Interviewer: The target is ribosome-associated translation inhibitor RaiA: MAVRINSRHTKLSDKTKDHIENACAKLDHFFDGIIDCEVVLERRKKHGTAVEIIVKVPHQTLVGRAESEDDNLFKSIDDAGDRVGTQLKKYHDKLVEHR

The starting nanobody, numbered sequentially, is: EVQLVESGGGLVQPGGSLRLSCAASGRTSRIRAMGWYRQAPGKGRELVAGIKLLLGRTGYADSVKGRFTISRDNAKNTLYLQMNSLRPEDTAVYYCAFNKRVSFDTSPDDVDYWGQGTLVTVSS

Backbone model:
Amino acid sequence: MAVRINSRHTKLSDKTKDHIENACAKLDHFFDGIIDCEVVLERRKKHGTAVEIIVKVPHQTLVGRAESEDDNLFKSIDDAGDRVGTQLKKYHDKLVEHR
Amino acid sequence: EVQLVESGGGLVQPGGSLRLSCAASGRTSRIRAMGWYRQAPGKGRELVAGIKLLLGRTGYADSVKGRFTISRDNAKNTLYLQMNSLRPEDTAVYYCAFNKRVSFDTSPDDVDYWGQGTLVTVSS
């Protein structure tokens, strides 16, 4: 799985990059056939950062989105990861069930 | 499982260069970090250089910065360490290490897979 970051209007610290990598690495626990992972961060003008984790699997693209009012970037990354993780679990369960 | 085989070690004079290779076989799709450790006689294994694979970030021990370069060939499942300006204190057995977690800690206890090691001797 390759991970790409698209960060609009902000530079990311090494701690933030570590957090992104850890969140993305957990996605393999749901499905080990992930083709691509893109993390999009967009600084809101006044508040917070919107985080979108876009995961490509065979025949589908799955997306987890989150943002936080208090500019808690790590929580937003974790929430986006959890949301796409739930979709990955459903995707994997559907594949196993029909095979 | 993953099997790692190092090569490229040998005897070299101070100021010389060597390139280490680590060929990986087995199920490497879940590997998230790769690195080189070294162990000098009578000492513990220490991390020399690593790559965090998901974002492609590299890191080096202070003692080798500017002299050593870690790289890999994704198509061949091969990890490299280019060692330039070698010094006698670089003499050690060098180990290839692969990890399912994104990072290497300084402790070798967290490594999932080790190679057998290749000896590098830097001596006049």

All structures and outcomes here are computed predictions, not assay measurements.

Binder V102 rests against target E21. Would V102E tighten or loosen the grip?

Designer: Loosen it greatly, the prediction says, leaving no reliable pose. The new carboxylate probably repels target E21.

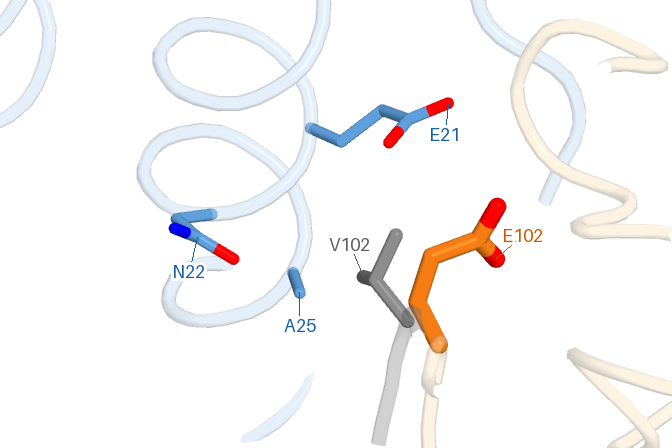
V102E near target E21, N22 and A25, with the old side chain gray, the new orange and target residues blue. Only one of the repeated predictions is pictured each time, with dashes for its possible hydrogen bonds; the text follows the consensus of the predictions, so the two can differ.

Interviewer: Should G56S and S103P, at positions without steady target contact, go into affinity maturation?

Designer: Yes; predicted binding rises sharply, and both enter the parent sequence. Binder S56 makes no steady contact, and P103 only grazes target D18. Elsewhere, binder R32 gains contact with target A25, while binder R30 loses its salt bridge to target D32. Proline may stiffen CDR3, but neither mutation is tested alone.

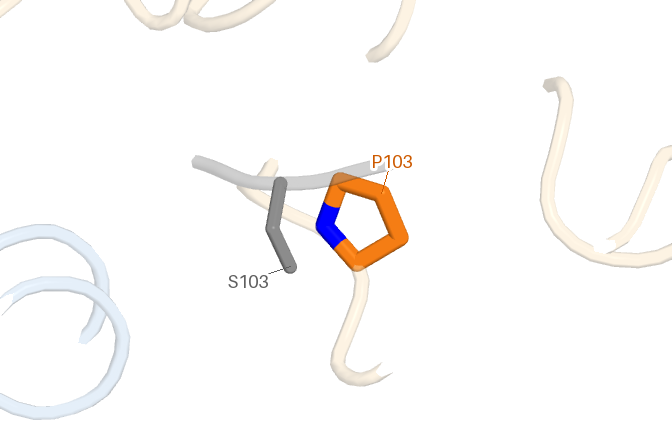
S103P, with the old binder superimposed on the new pose.

Interviewer: Do K52Y, V102I and F104M make the binder stick better? Its K52 pairs with target D18, its V102 touches target D18, E21 and N22, and its F104 has no steady partner.

Designer: No, modelled binding is far worse, with no dependable pose. Losing the lysine's charge may contribute.

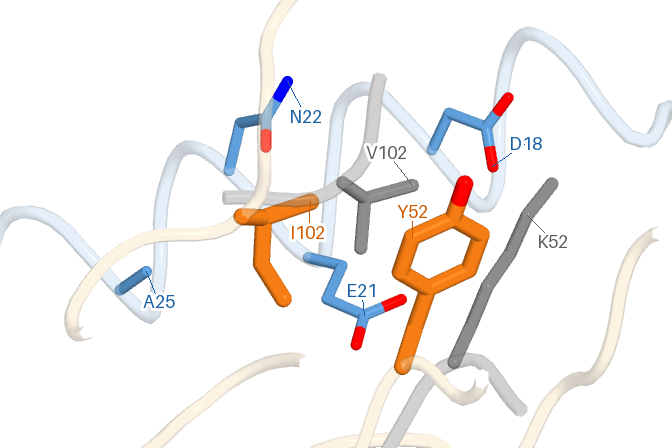
V102I and K52Y with target D18, E21, N22 and A25.

Interviewer: Would K52R alone, at that salt bridge to target D18, be a gain or a loss?

Designer: A large predicted loss. Arginine keeps the bridge, and binder L55 gains a backbone hydrogen bond to target E21, so the contacts don't explain it.

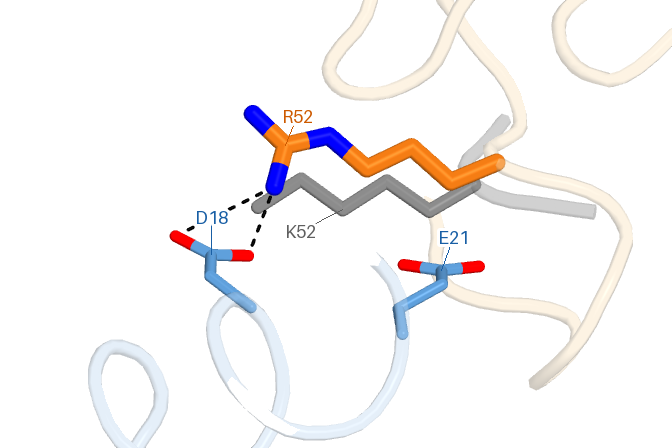
K52R with target D18 and E21.

Interviewer: Would R32Y, T58I and T106G tighten or loosen the grip? Binder R32 touches target A25 and pairs with target D28; neither threonine has a steady contact.

Designer: Tighten it, by prediction, so all three join the parent sequence. Binder Y32 lies against target A25 and D28, hydrogen-bonding to the latter, and binder R57 gains a salt bridge to target D14. A ring with a hydroxyl plausibly suits this partly nonpolar helix patch, though the trial cannot assign credit.

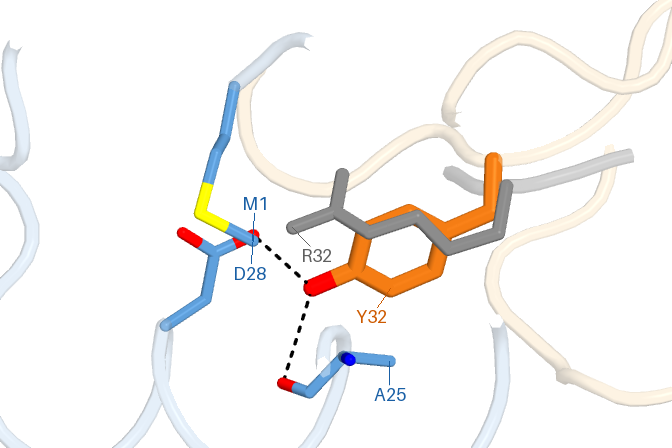
R32Y with target M1, A25 and D28.

Interviewer: Binder L54 nestles among target M1, V3, E21 and A25, with a backbone hydrogen bond to that valine. Should L54I go into maturation?

Designer: Optional; computed binding seems unaffected, and the parent sequence keeps leucine. Isoleucine loses target M1 but retains the other contacts, which may be enough.

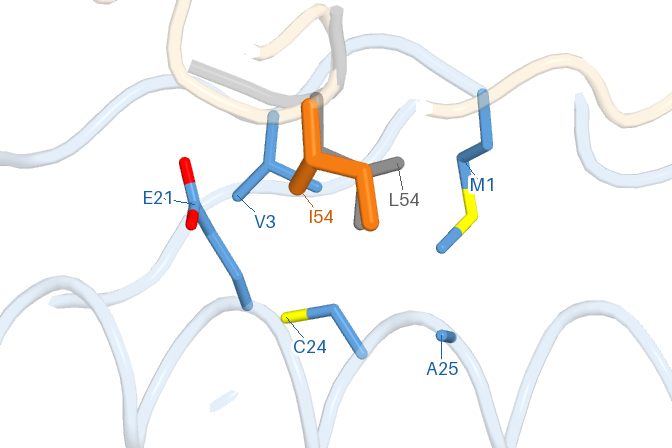
L54I with target M1, V3, E21, C24 and A25.

Interviewer: Do R30P, L54F and R57N improve binding? Besides that leucine, they replace R30, which touches target D28 and H29, and R57, which forms salt bridges with target D14, D18 and E21.

Designer: No, predicted binding falls steeply, and no convincing pose emerges. Removing a positive charge from that acidic cluster is one plausible cause.

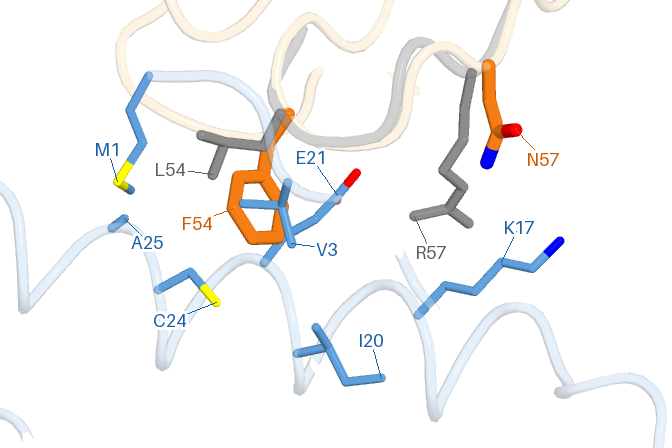
L54F and R57N overlaid on the earlier pose, near target M1, V3, K17 and E21.

Interviewer: Would K52R, L54H and V102M be a gain or a loss? The lysine touches target D18 and E21, the leucine the patch around target V3, and the valine target E21, N22 and A25.

Designer: A heavy loss, as modelled. Binder R52 bridges both acids, H54 hydrogen-bonds to target D28 but leaves target E21, and M102 loses target N22. K52R already hurts alone, so the histidine and methionine are hard to judge.

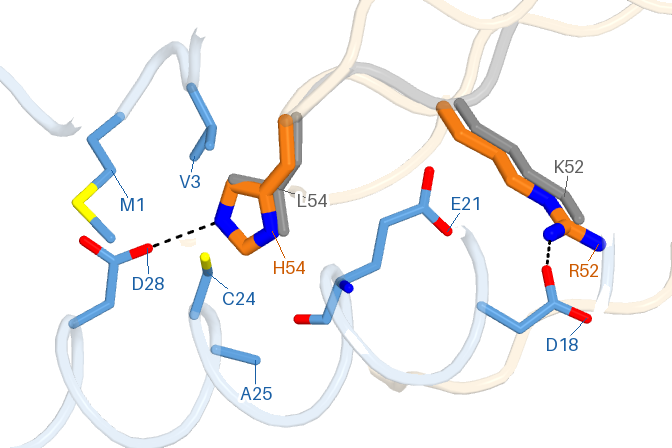
L54H and K52R with target V3, D18, E21 and D28.

Interviewer: Would K52R, L54Y and R57Y tighten or loosen the grip? They replace both partners of target D18 and the leucine against target V3.

Designer: Loosen it severely; the prediction settles on no pose. Tyrosine may crowd the leucine's site, and it cannot reproduce the salt bridges of binder R57.

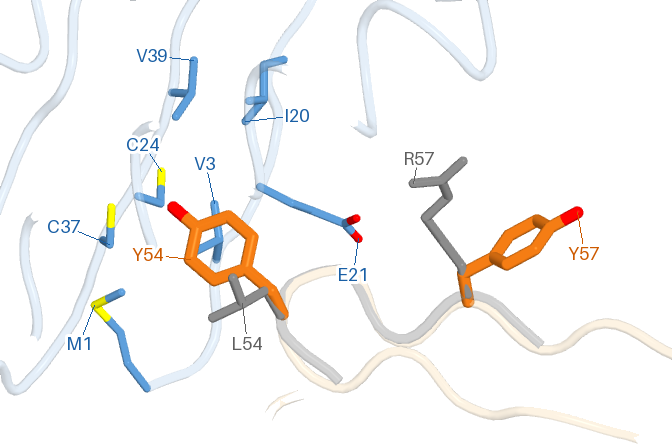
L54Y and R57Y overlaid on the earlier pose, near target V3, I20, E21 and C24.

Interviewer: Should V102H go forward, replacing the valine against target E21, N22 and A25?

Designer: No; it seems to undermine predicted binding. Histidine touches the same residues, but packing is lost between binder Y32 and target D28, and between binder K52 and target E21. The larger ring may unsettle its neighbours.

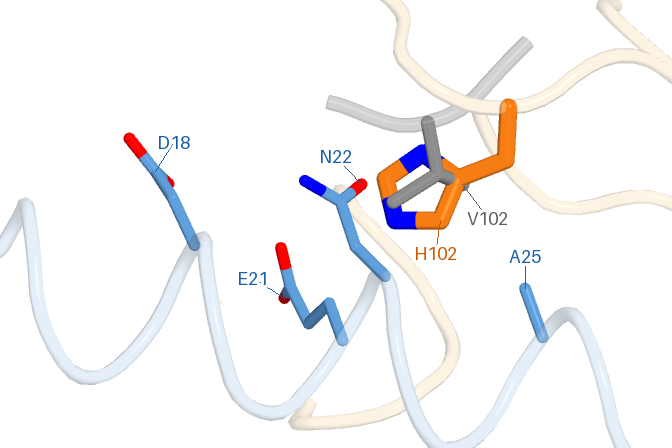
V102H with target D18, E21, N22 and A25.

Interviewer: Binder N99 has no lasting target contact. Does N99A make the nanobody stick better?

Designer: Yes, it improves modelled binding and enters the parent sequence. Alanine makes no steady contact either, but binder P103 now rests on target D18. The effect is probably indirect, through the shape of CDR3.

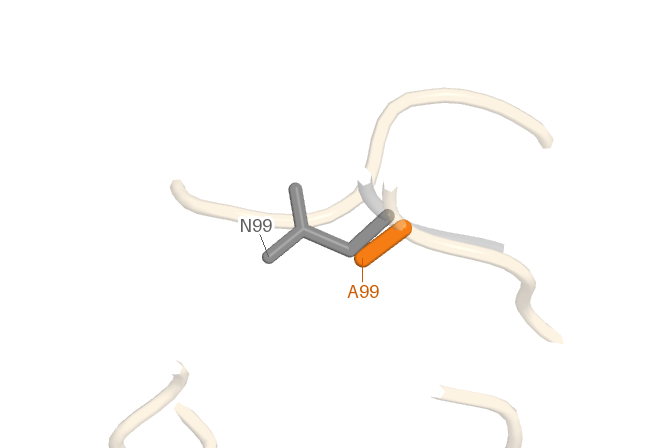
N99A, with no target residue close enough to draw.

Interviewer: Would Y32F and L54T be a gain or a loss? The tyrosine holds target A25 and D28; the leucine touches target M1, V3, E21 and A25.

Designer: A large computed loss. Binder F32, lacking the hydroxyl, lets go of target D28. Binder T54 keeps the backbone bond but loses target M1 and A25, perhaps because it is too short and polar to cover that patch. Either mutation could be responsible.

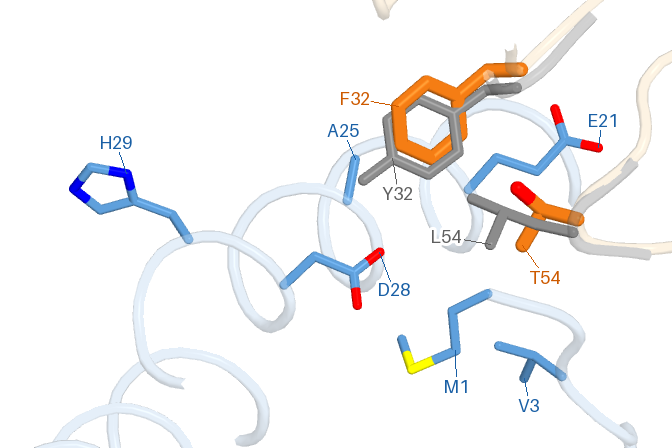
L54T and Y32F with target M1, V3, A25 and D28.

Interviewer: Would R30I, Y32R and R57K tighten or loosen the grip? The first two original residues hydrogen-bond to target D28, and the third pairs with target D14, D18 and E21.

Designer: Loosen it drastically, with no trustworthy pose predicted. Lysine keeps the charge but may not span the acids as arginine's broad tip does, although the other mutations cloud that reading.

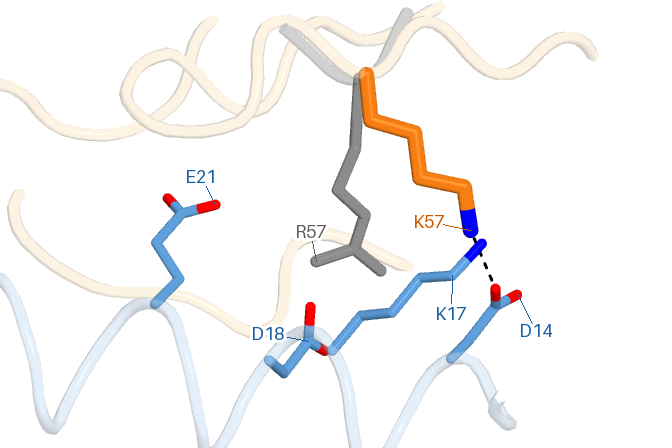
R57K with target D14, K17, D18 and E21.

Interviewer: Should Y32T and R57I go into maturation, replacing the tyrosine on target D28 and the arginine at the acidic cluster?

Designer: No; expected binding is far weaker, and the pose is uncertain. Threonine probably lacks tyrosine's reach, and isoleucine offers the acids no charge.

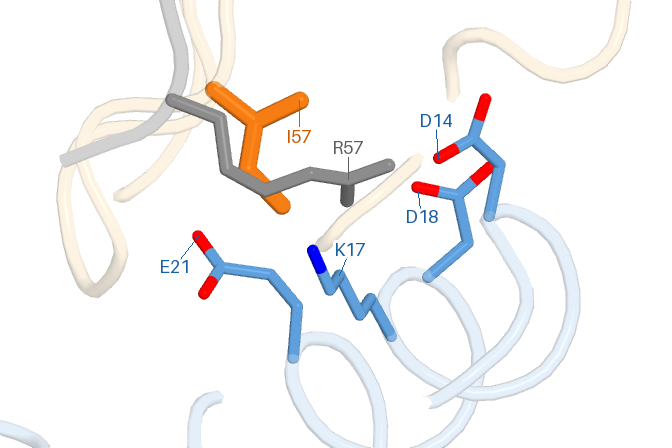
R57I with target D14, K17, D18 and E21.

Interviewer: Does V102L, at the contact with target E21, N22 and A25, make the binder stick better?

Designer: No, predicted binding worsens. Leucine keeps only target E21, and binder P103 loses target D18. Valine's compact shape may matter as well as its hydrophobicity.

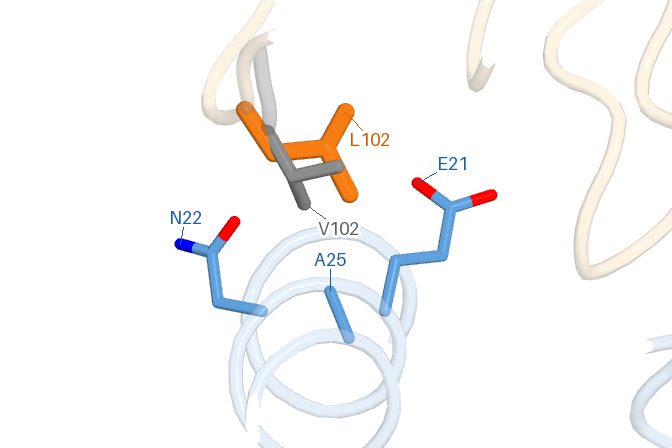
V102L with target E21, N22 and A25.

Interviewer: Would K52R, L54I and V102T be a gain or a loss? The old residues' partners include target D18, V3 and N22, respectively.

Designer: A predicted loss. Binder R52 bridges target D18 and E21, I54 loses target M1, and T102 trades its packing for a hydrogen bond to target N22. The added polar contacts apparently don't compensate, though K52R could account for the decline by itself.

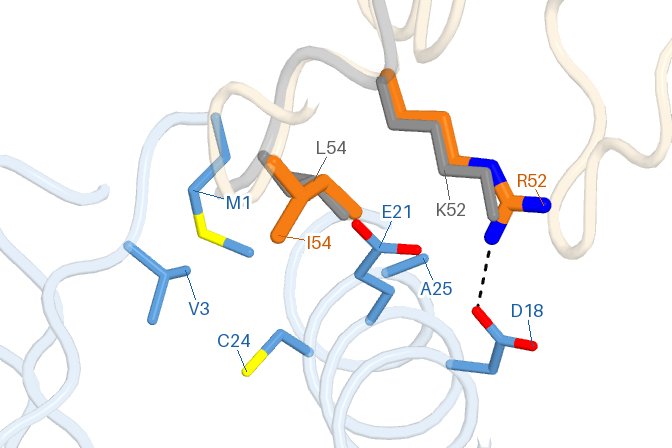
L54I and K52R with target M1, V3, D18 and E21.

Interviewer: Would L54I, R57E and V102H tighten or loosen the grip? All three original residues touch target E21.

Designer: Loosen it greatly, by prediction, with no credible pose. Glutamate facing the target's acidic cluster is probably repelled, and V102H is already unfavorable alone.

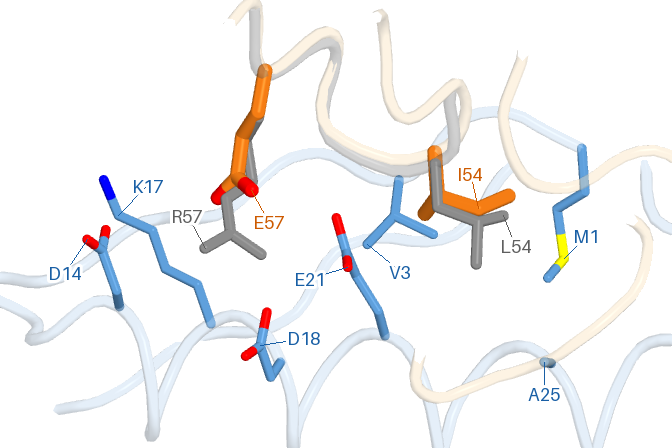
L54I and R57E overlaid on the earlier pose, near target V3, D14, D18 and E21.

Interviewer: Which design comes out best?

Designer: The one carrying R32Y, G56S, T58I, N99A, S103P and T106G, predicted to bind far better than the start: EVQLVESGGGLVQPGGSLRLSCAASGRTSRIYAMGWYRQAPGKGRELVAGIKLLLSRIGYADSVKGRFTISRDNAKNTLYLQMNSLRPEDTAVYYCAFAKRVPFDGSPDDVDYWGQGTLVTVSS

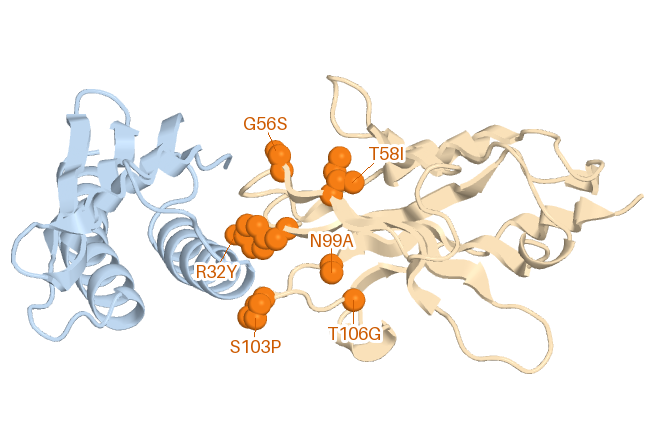
The final complex, with the target pale blue, the binder pale orange and the changed side chains as orange spheres.

Interviewer: What does this target want from a binder?

Designer: The predictions favor positive charge from CDR2 against the acidic helix face: arginine at binder 57 for target D14, D18 and E21, and lysine at binder 52 for target D18. They also favor aliphatic packing, with leucine or isoleucine at binder 54 bonded backbone to backbone with target V3. Binder L55, never varied, covers target V3, I5, K17 and E21.

In CDR1, the preferred design meets target D28 with tyrosine at binder 32 and arginine at 30. In CDR3, it has compact valine at 102, proline at 103 and alanine at 99, away from the target.

The predictions argue against acidic or larger residues at binder 102 and arginine at 52. Every variant replacing binder R57, or putting an aromatic or polar residue at 54, also fares poorly, though always alongside other mutations.